The surface that the binder covered was mostly helical, a stretch of hydrophobic side chains bordered by charged and polar ones. It belonged to subunit E of the Enterococcus V-type ATPase.

The target sequence was: MEAIEKIIQQLNEQAAAERQTLEANEQQRIEQEHQASLTEIELEHKKRLDKSLKALDQKYKQQANRQQVETKQAVLNQKQTFLELLFEDAVEAMEQWDVEKQRAFGNQALMNVTGINGEVVFVCGEKSRAAFSNEWIAEQNKVLPFQLVASEDLLKNQAGFVINDRGVQYNFLFRTLVQDIQSEMSYELAQEFFA

The starting design, an 86-residue minibinder, was: MKFRDKWMSFFSPEAKYVILEAIFEALEKRIERVRERIEEAEEDDDDDDDDDEELEELEEDLEALSKLRGQIKGALKPTKEEIREQ

Co-folded model of the target and the binder:
């Protein structure tokens, strides 16, 4: 009886120790799986965050580049507007030239005309009538290789003159000359901006 | 030959220079007007937000006009040399 009870007690103690070992091993296994899961979640979160930050950075760089292009275009448009206003002011200043200055311009313009012979129709601008009088035309006819024939018609609201040689018009109206310079400068501004 | 090329060849460098000079003088007057408005805005010297926005716009205008002045002045120099070569 006493020997059998000792054997039973030893078997029960051995079974309890085995249970405790199995429970401890399972608990350690669960903790290892939990820590591995946490590590995997943290790595996935860091990957997603890094991708989001890189995407945001590229979005800011694209916005900055777009704003820079828009600013350059706005400056070009403003330069065009200033040119238009300035050229109107320049035409007004030329229209206010005294008779002698307008005549000096006319003398130089006609002296540079080549390839004309015979009679050429001269049409004066209304605002330049005092400068390009019949007396002035007569003086030009003494030195030119062609003959100016004054038209009775005036060009309304214009300064300067036009000459017509058998259908070929030579335009020396102040507004037209300034507009030609304006067009050349506007083209150069566009080329400079996009160079 | 194009019509524009034909009458532009009759356009003397002296006449071109005079027209460019008129444009430059008009530009100088406009720059001076903008400078005067900037000085008036700075003399008000208060914390009004409307004054700060107006001043910033005026300074942008002055910068744009000053760049344009440099470009017109750059056109005047070659034209003056062309006159001397005649």

The binder's second and third helices made most of the contact, helped by its first helix and the following loop. All structures and outcomes were computed, and none was measured in an experiment. Each candidate was compared with the working design, the best one up to that point.

## Positions 4 and 22

R4I+A22F was predicted to bind worse. Binder R4, in helix 1, had only grazed target D180, and A22, in helix 2, had grazed target A90. The mutant could not be placed reliably, and those faint contacts did not explain the loss.

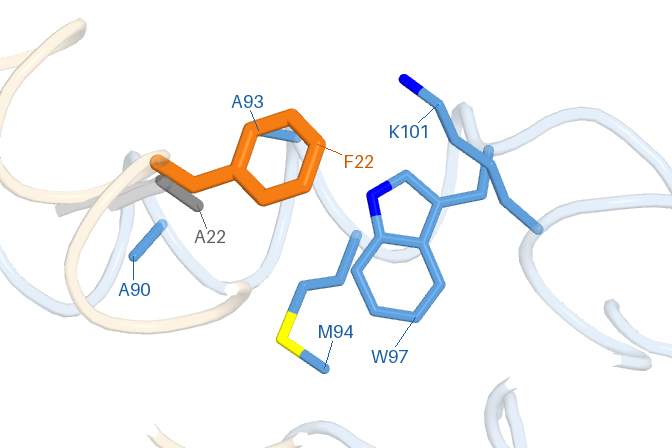
A22F near target A90, A93 and M94, with the old side chain gray, the new one orange and target residues blue. These views use one predicted model apiece and draw its polar contacts as dashes; the text counts only contacts that most of the models share.

## Positions 7 and 22

W7R+A22F was predicted to be tolerated, without a gain. In helix 1, arginine traded tryptophan's contact with target T176 for a brush with D180, while F22 found no stable partner. The binder shifted, and its R30 lost a salt bridge to target D89. A22F was therefore not always damaging.

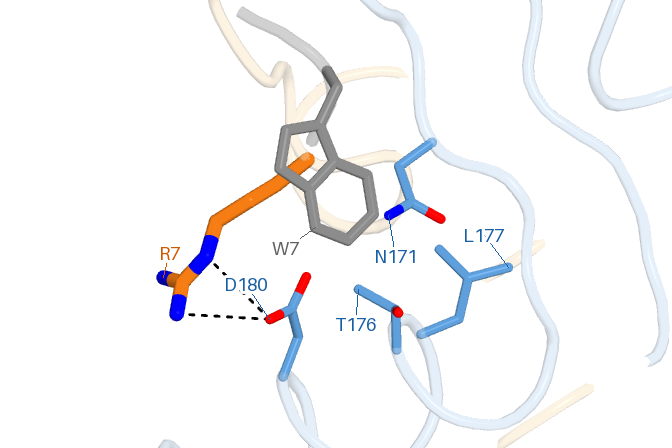
W7R beside target T176, L177 and D180.

## Position 30

R30D gave a predicted loss, with no dependable binding arrangement. This helix 2 arginine had paired with target D89. Aspartate probably both removed that attraction and set one negative charge against another.

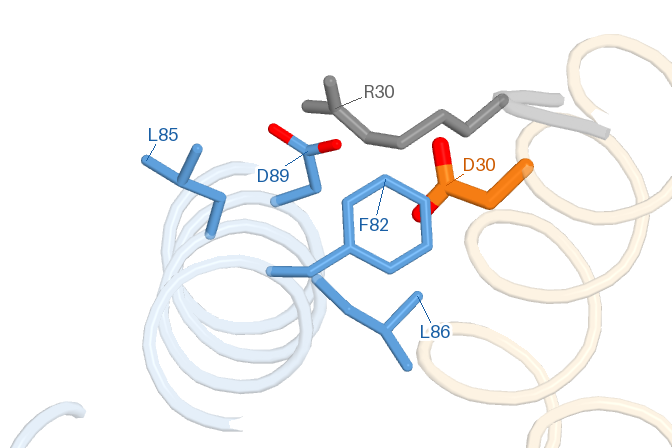
R30D beside target L85, L86 and D89.

## Positions 10, 12, 64 and 65

F10G+S12Y+A64M+L65F left predicted binding about the same. In the binder's loop, glycine gave up contacts with target V113, T114 and Y170, while tyrosine kept target N112 and added V113 and F172, perhaps compensating. In helix 3, position 64 moved from target F82 to K79, and position 65 stayed on F82. The binder shifted, and the set was not kept.

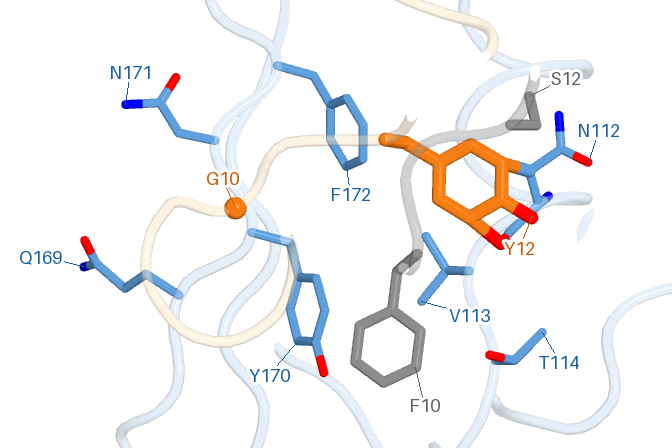
S12Y and F10G near target N112, V113, Y170 and F172, with the old binder laid onto the new pose.

## Positions 10, 12, 51 and 61

F10L+S12E+D51L+D61N was predicted to be damaging. Besides altering the same loop, it changed helix 3 at D51, which had no lasting target contact, and D61, which had hydrogen-bonded to target Q78 and rested on F82. No trustworthy complex emerged, so the cause stayed unresolved.

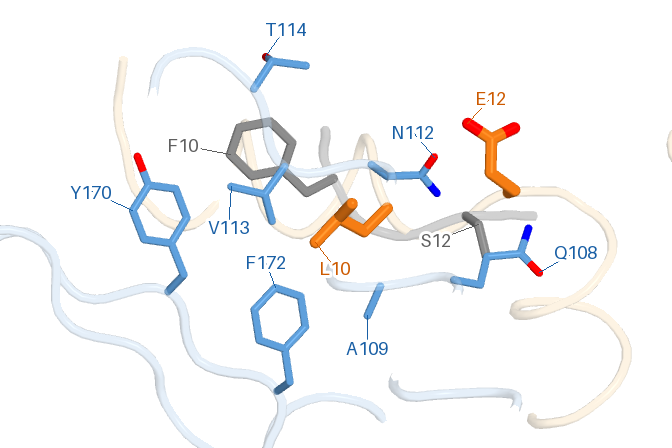
F10L and S12E near target N112, V113, T114 and Y170.

## Position 14

E14H was predicted to bind better and became the working design. Early in helix 2, glutamate had hardly reached target Q108, whereas histidine lay against it. A flat, polar ring plausibly suited that neutral amide better than a carboxylate did.

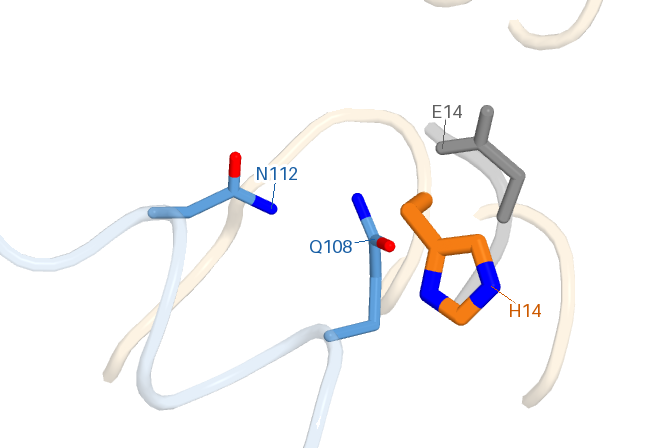
E14H beside target Q108 and N112.

## Positions 16 and 23

K16V+I23Y produced a large predicted loss. In helix 2, K16 had formed a salt bridge with target E184, and I23 had nestled against target L86, F87 and A90. Losing the charge or crowding that hydrophobic patch could have been responsible, but the modelled complex was too uncertain to tell.

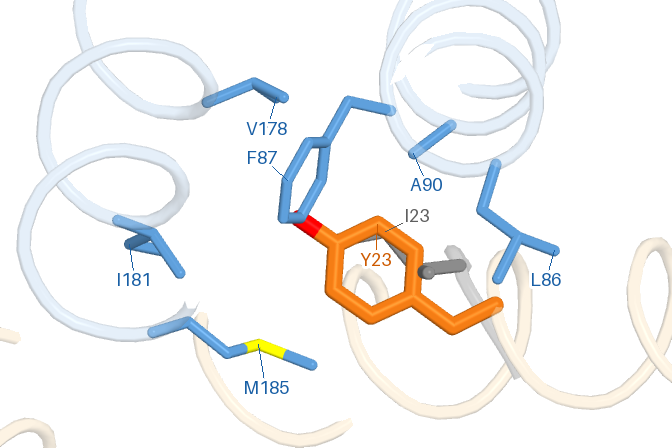
I23Y among target L86, F87, A90 and I181.

## Positions 16 and 68

K16E+L68I was predicted to bind worse, again without a reliable placement. Glutamate put a like charge where lysine had paired with target E184. Isoleucine changed the branching of a helix 3 residue that had touched target F82 and L189. Two losses now pointed toward the positive charge at position 16, though neither isolated it.

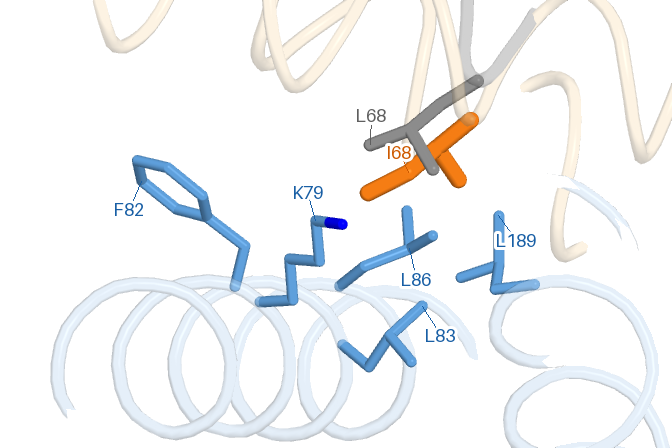
L68I among target F82, L83, L86 and L189.

## Position 1

M1S made no real difference to predicted binding and was left behind. Neither side chain at the binder's N-terminus engaged the target, although binder L68 picked up target L86.

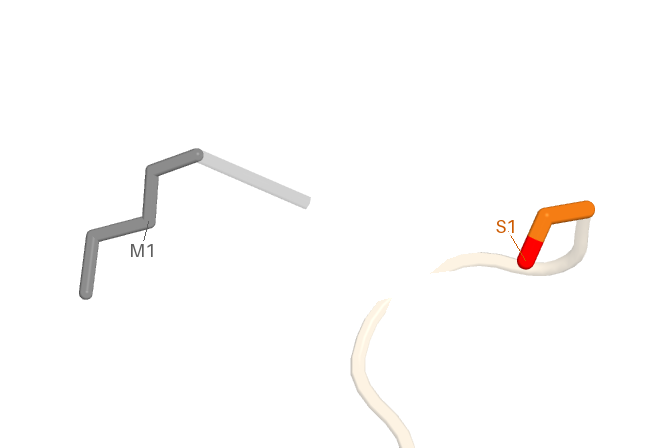
M1S, with the old binder laid onto the new pose and no target residue close enough to draw.

## Positions 19 and 60

I19T+E60F brought a predicted gain and was carried forward. In helix 2, the smaller threonine let go of target M94 but kept L177, V178 and I181. In helix 3, phenylalanine reached target V75 where glutamate had held nothing. The binder shifted, bringing its I23 onto target I181. The added hydrophobic contact may have helped, but neither mutation was tested alone.

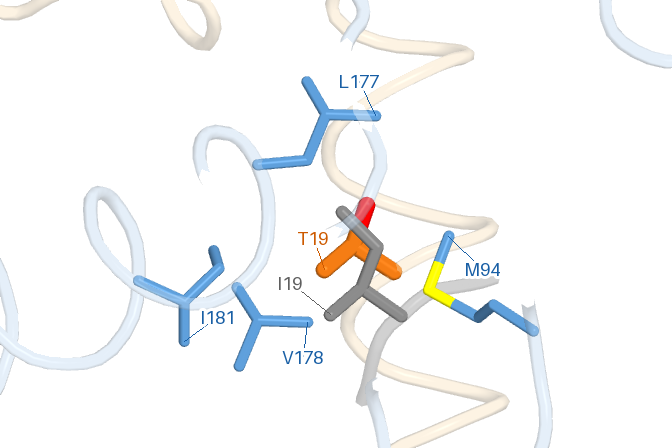
I19T beside target M94, L177, V178 and I181.

## Position 1 again

M1H was predicted to be neutral and was not adopted. The terminus still made no lasting contact. Binder H14 gained a hydrogen bond to target N112, with no evident benefit.

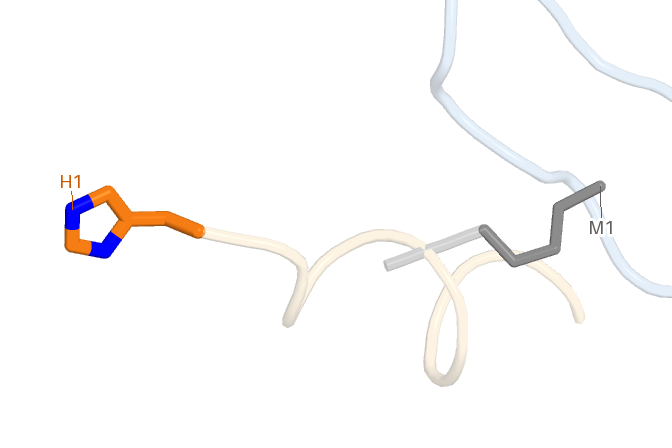
M1H, with the old binder laid onto the new pose and no target residue within drawing range.

## Positions 3 and 23

F3W+I23M was predicted to be tolerated, leaving the working design unchanged. Position 3, in helix 1, stayed clear of the target. Methionine kept target L86, A90 and I181 and exchanged F87 for V178, suggesting that a flexible hydrophobic chain could adapt to this patch.

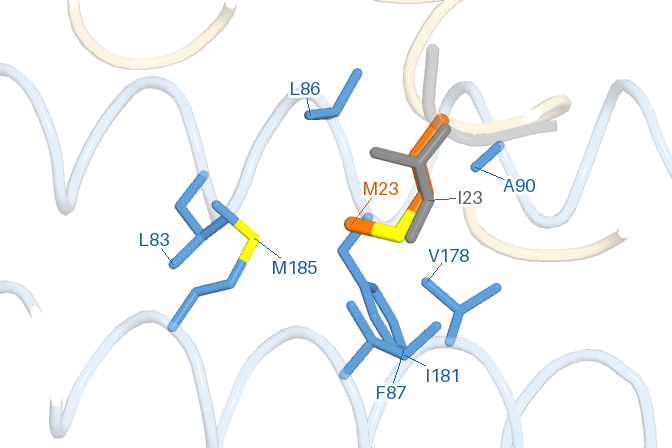
I23M among target L86, F87, A90, V178 and I181.

## Positions 16 and 64

K16R+A64M was predicted to be advantageous, and both mutations were kept. Arginine preserved the salt bridge to target E184. Alanine 64 had by then lost its hold, whereas methionine reached target K79, F82, L83 and L189. Binder F60 also met target F193, and binder D61 paired with target K79. Filling that space was a plausible explanation, though A64M had earlier been part of a neutral set.

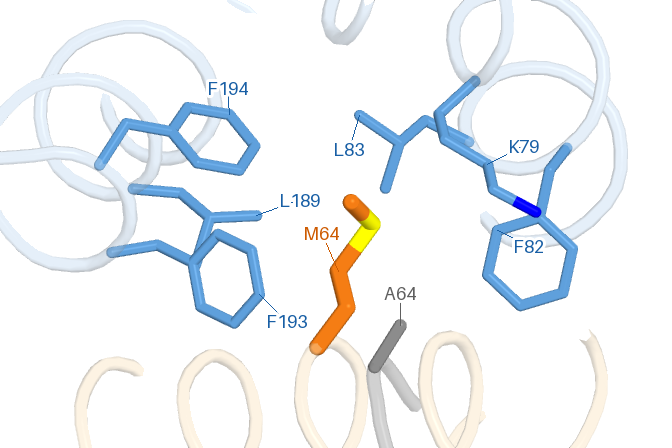
A64M among target K79, F82, L83, L189 and F193.

## Positions 11, 23, 26 and 63

With F11A+I23V+A26I+E63A came a predicted gain and a new working design. Alanine kept target Y170 at loop position 11, and target F193 at position 63. In helix 2, valine retained only target F87, while the larger I26 still covered D89 and A90. Redistributing bulk, or removing a charge beside an aromatic ring, may have helped, but the contacts offered no clear explanation.

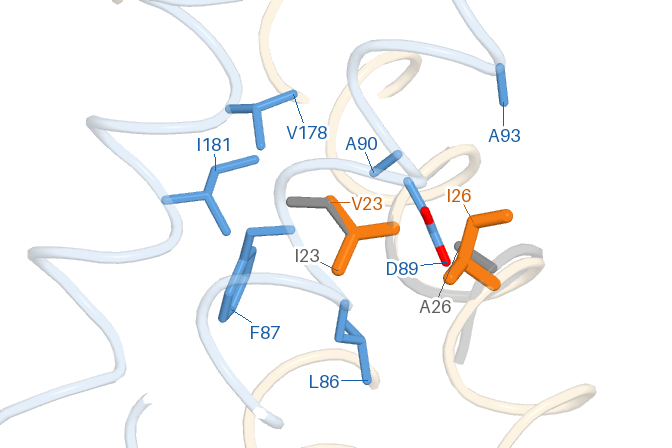
I23V and A26I near target F87, D89 and A90.

## Positions 23, 30, 63 and 71

V23Y+R30W+A63M+Q71Y was predicted to bind far worse. Y23 left target F87 and spread from L86 to M185. W30 lay along target F82, L85 and L86, but replaced the D89 salt bridge with a hydrogen bond. M63 abandoned target F193 and merely brushed K79. In helix 3, Y71 swapped a hydrogen bond to the backbone of target M185 for one to E184. Binder M64 also lost target L83 and F194, so the added bulk may have disturbed a close fit.

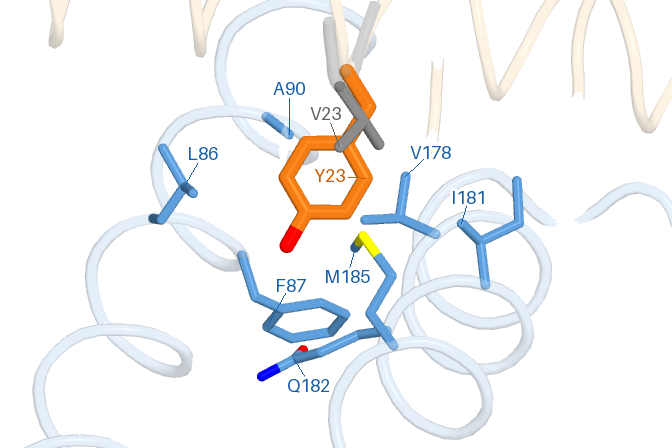
V23Y among target L86, F87, V178, I181 and M185.

## The overall design and its interface

The best design combined F11A+E14H+K16R+I19T+I23V+A26I+E60F+E63A+A64M. It was predicted to bind far better than the start, with a confidently modelled interface.

Its sequence was: MKFRDKWMSFASPHARYVTLEAVFEILEKRIERVRERIEEAEEDDDDDDDDDEELEELEFDLAMLSKLRGQIKGALKPTKEEIREQ

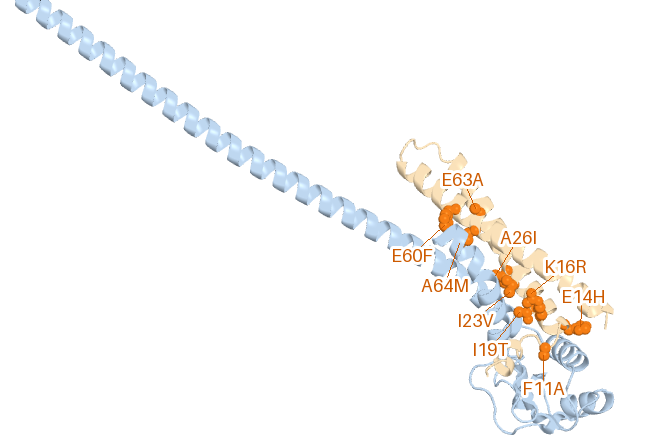
The final complex, with the target pale blue, the binder pale orange and side chains that differ from the start as orange spheres.

The predictions favored a hydrophobic center. Binder F60, M64, L65 and L68 together covered target F82, L83, F87, L189, F193 and F194. Along helix 2, modest side chains at 19 and 23 met target L177, V178 and F87, with I26 over A90.

Around that center, they favored matched polar partners: histidine at 14 for target Q108 and N112, and positive residues at 16 and 30 for target E184 and D89. Binder D61 paired with target K79, and binder Q71 bonded to the backbone of target M185.

They argued against aspartate at 30 and, less directly, against removing the positive charge at 16 or placing tyrosine at 23, which appeared in both large predicted losses. Changes at the N-terminus offered nothing, and a wider spread of contacts did not by itself mean better predicted binding.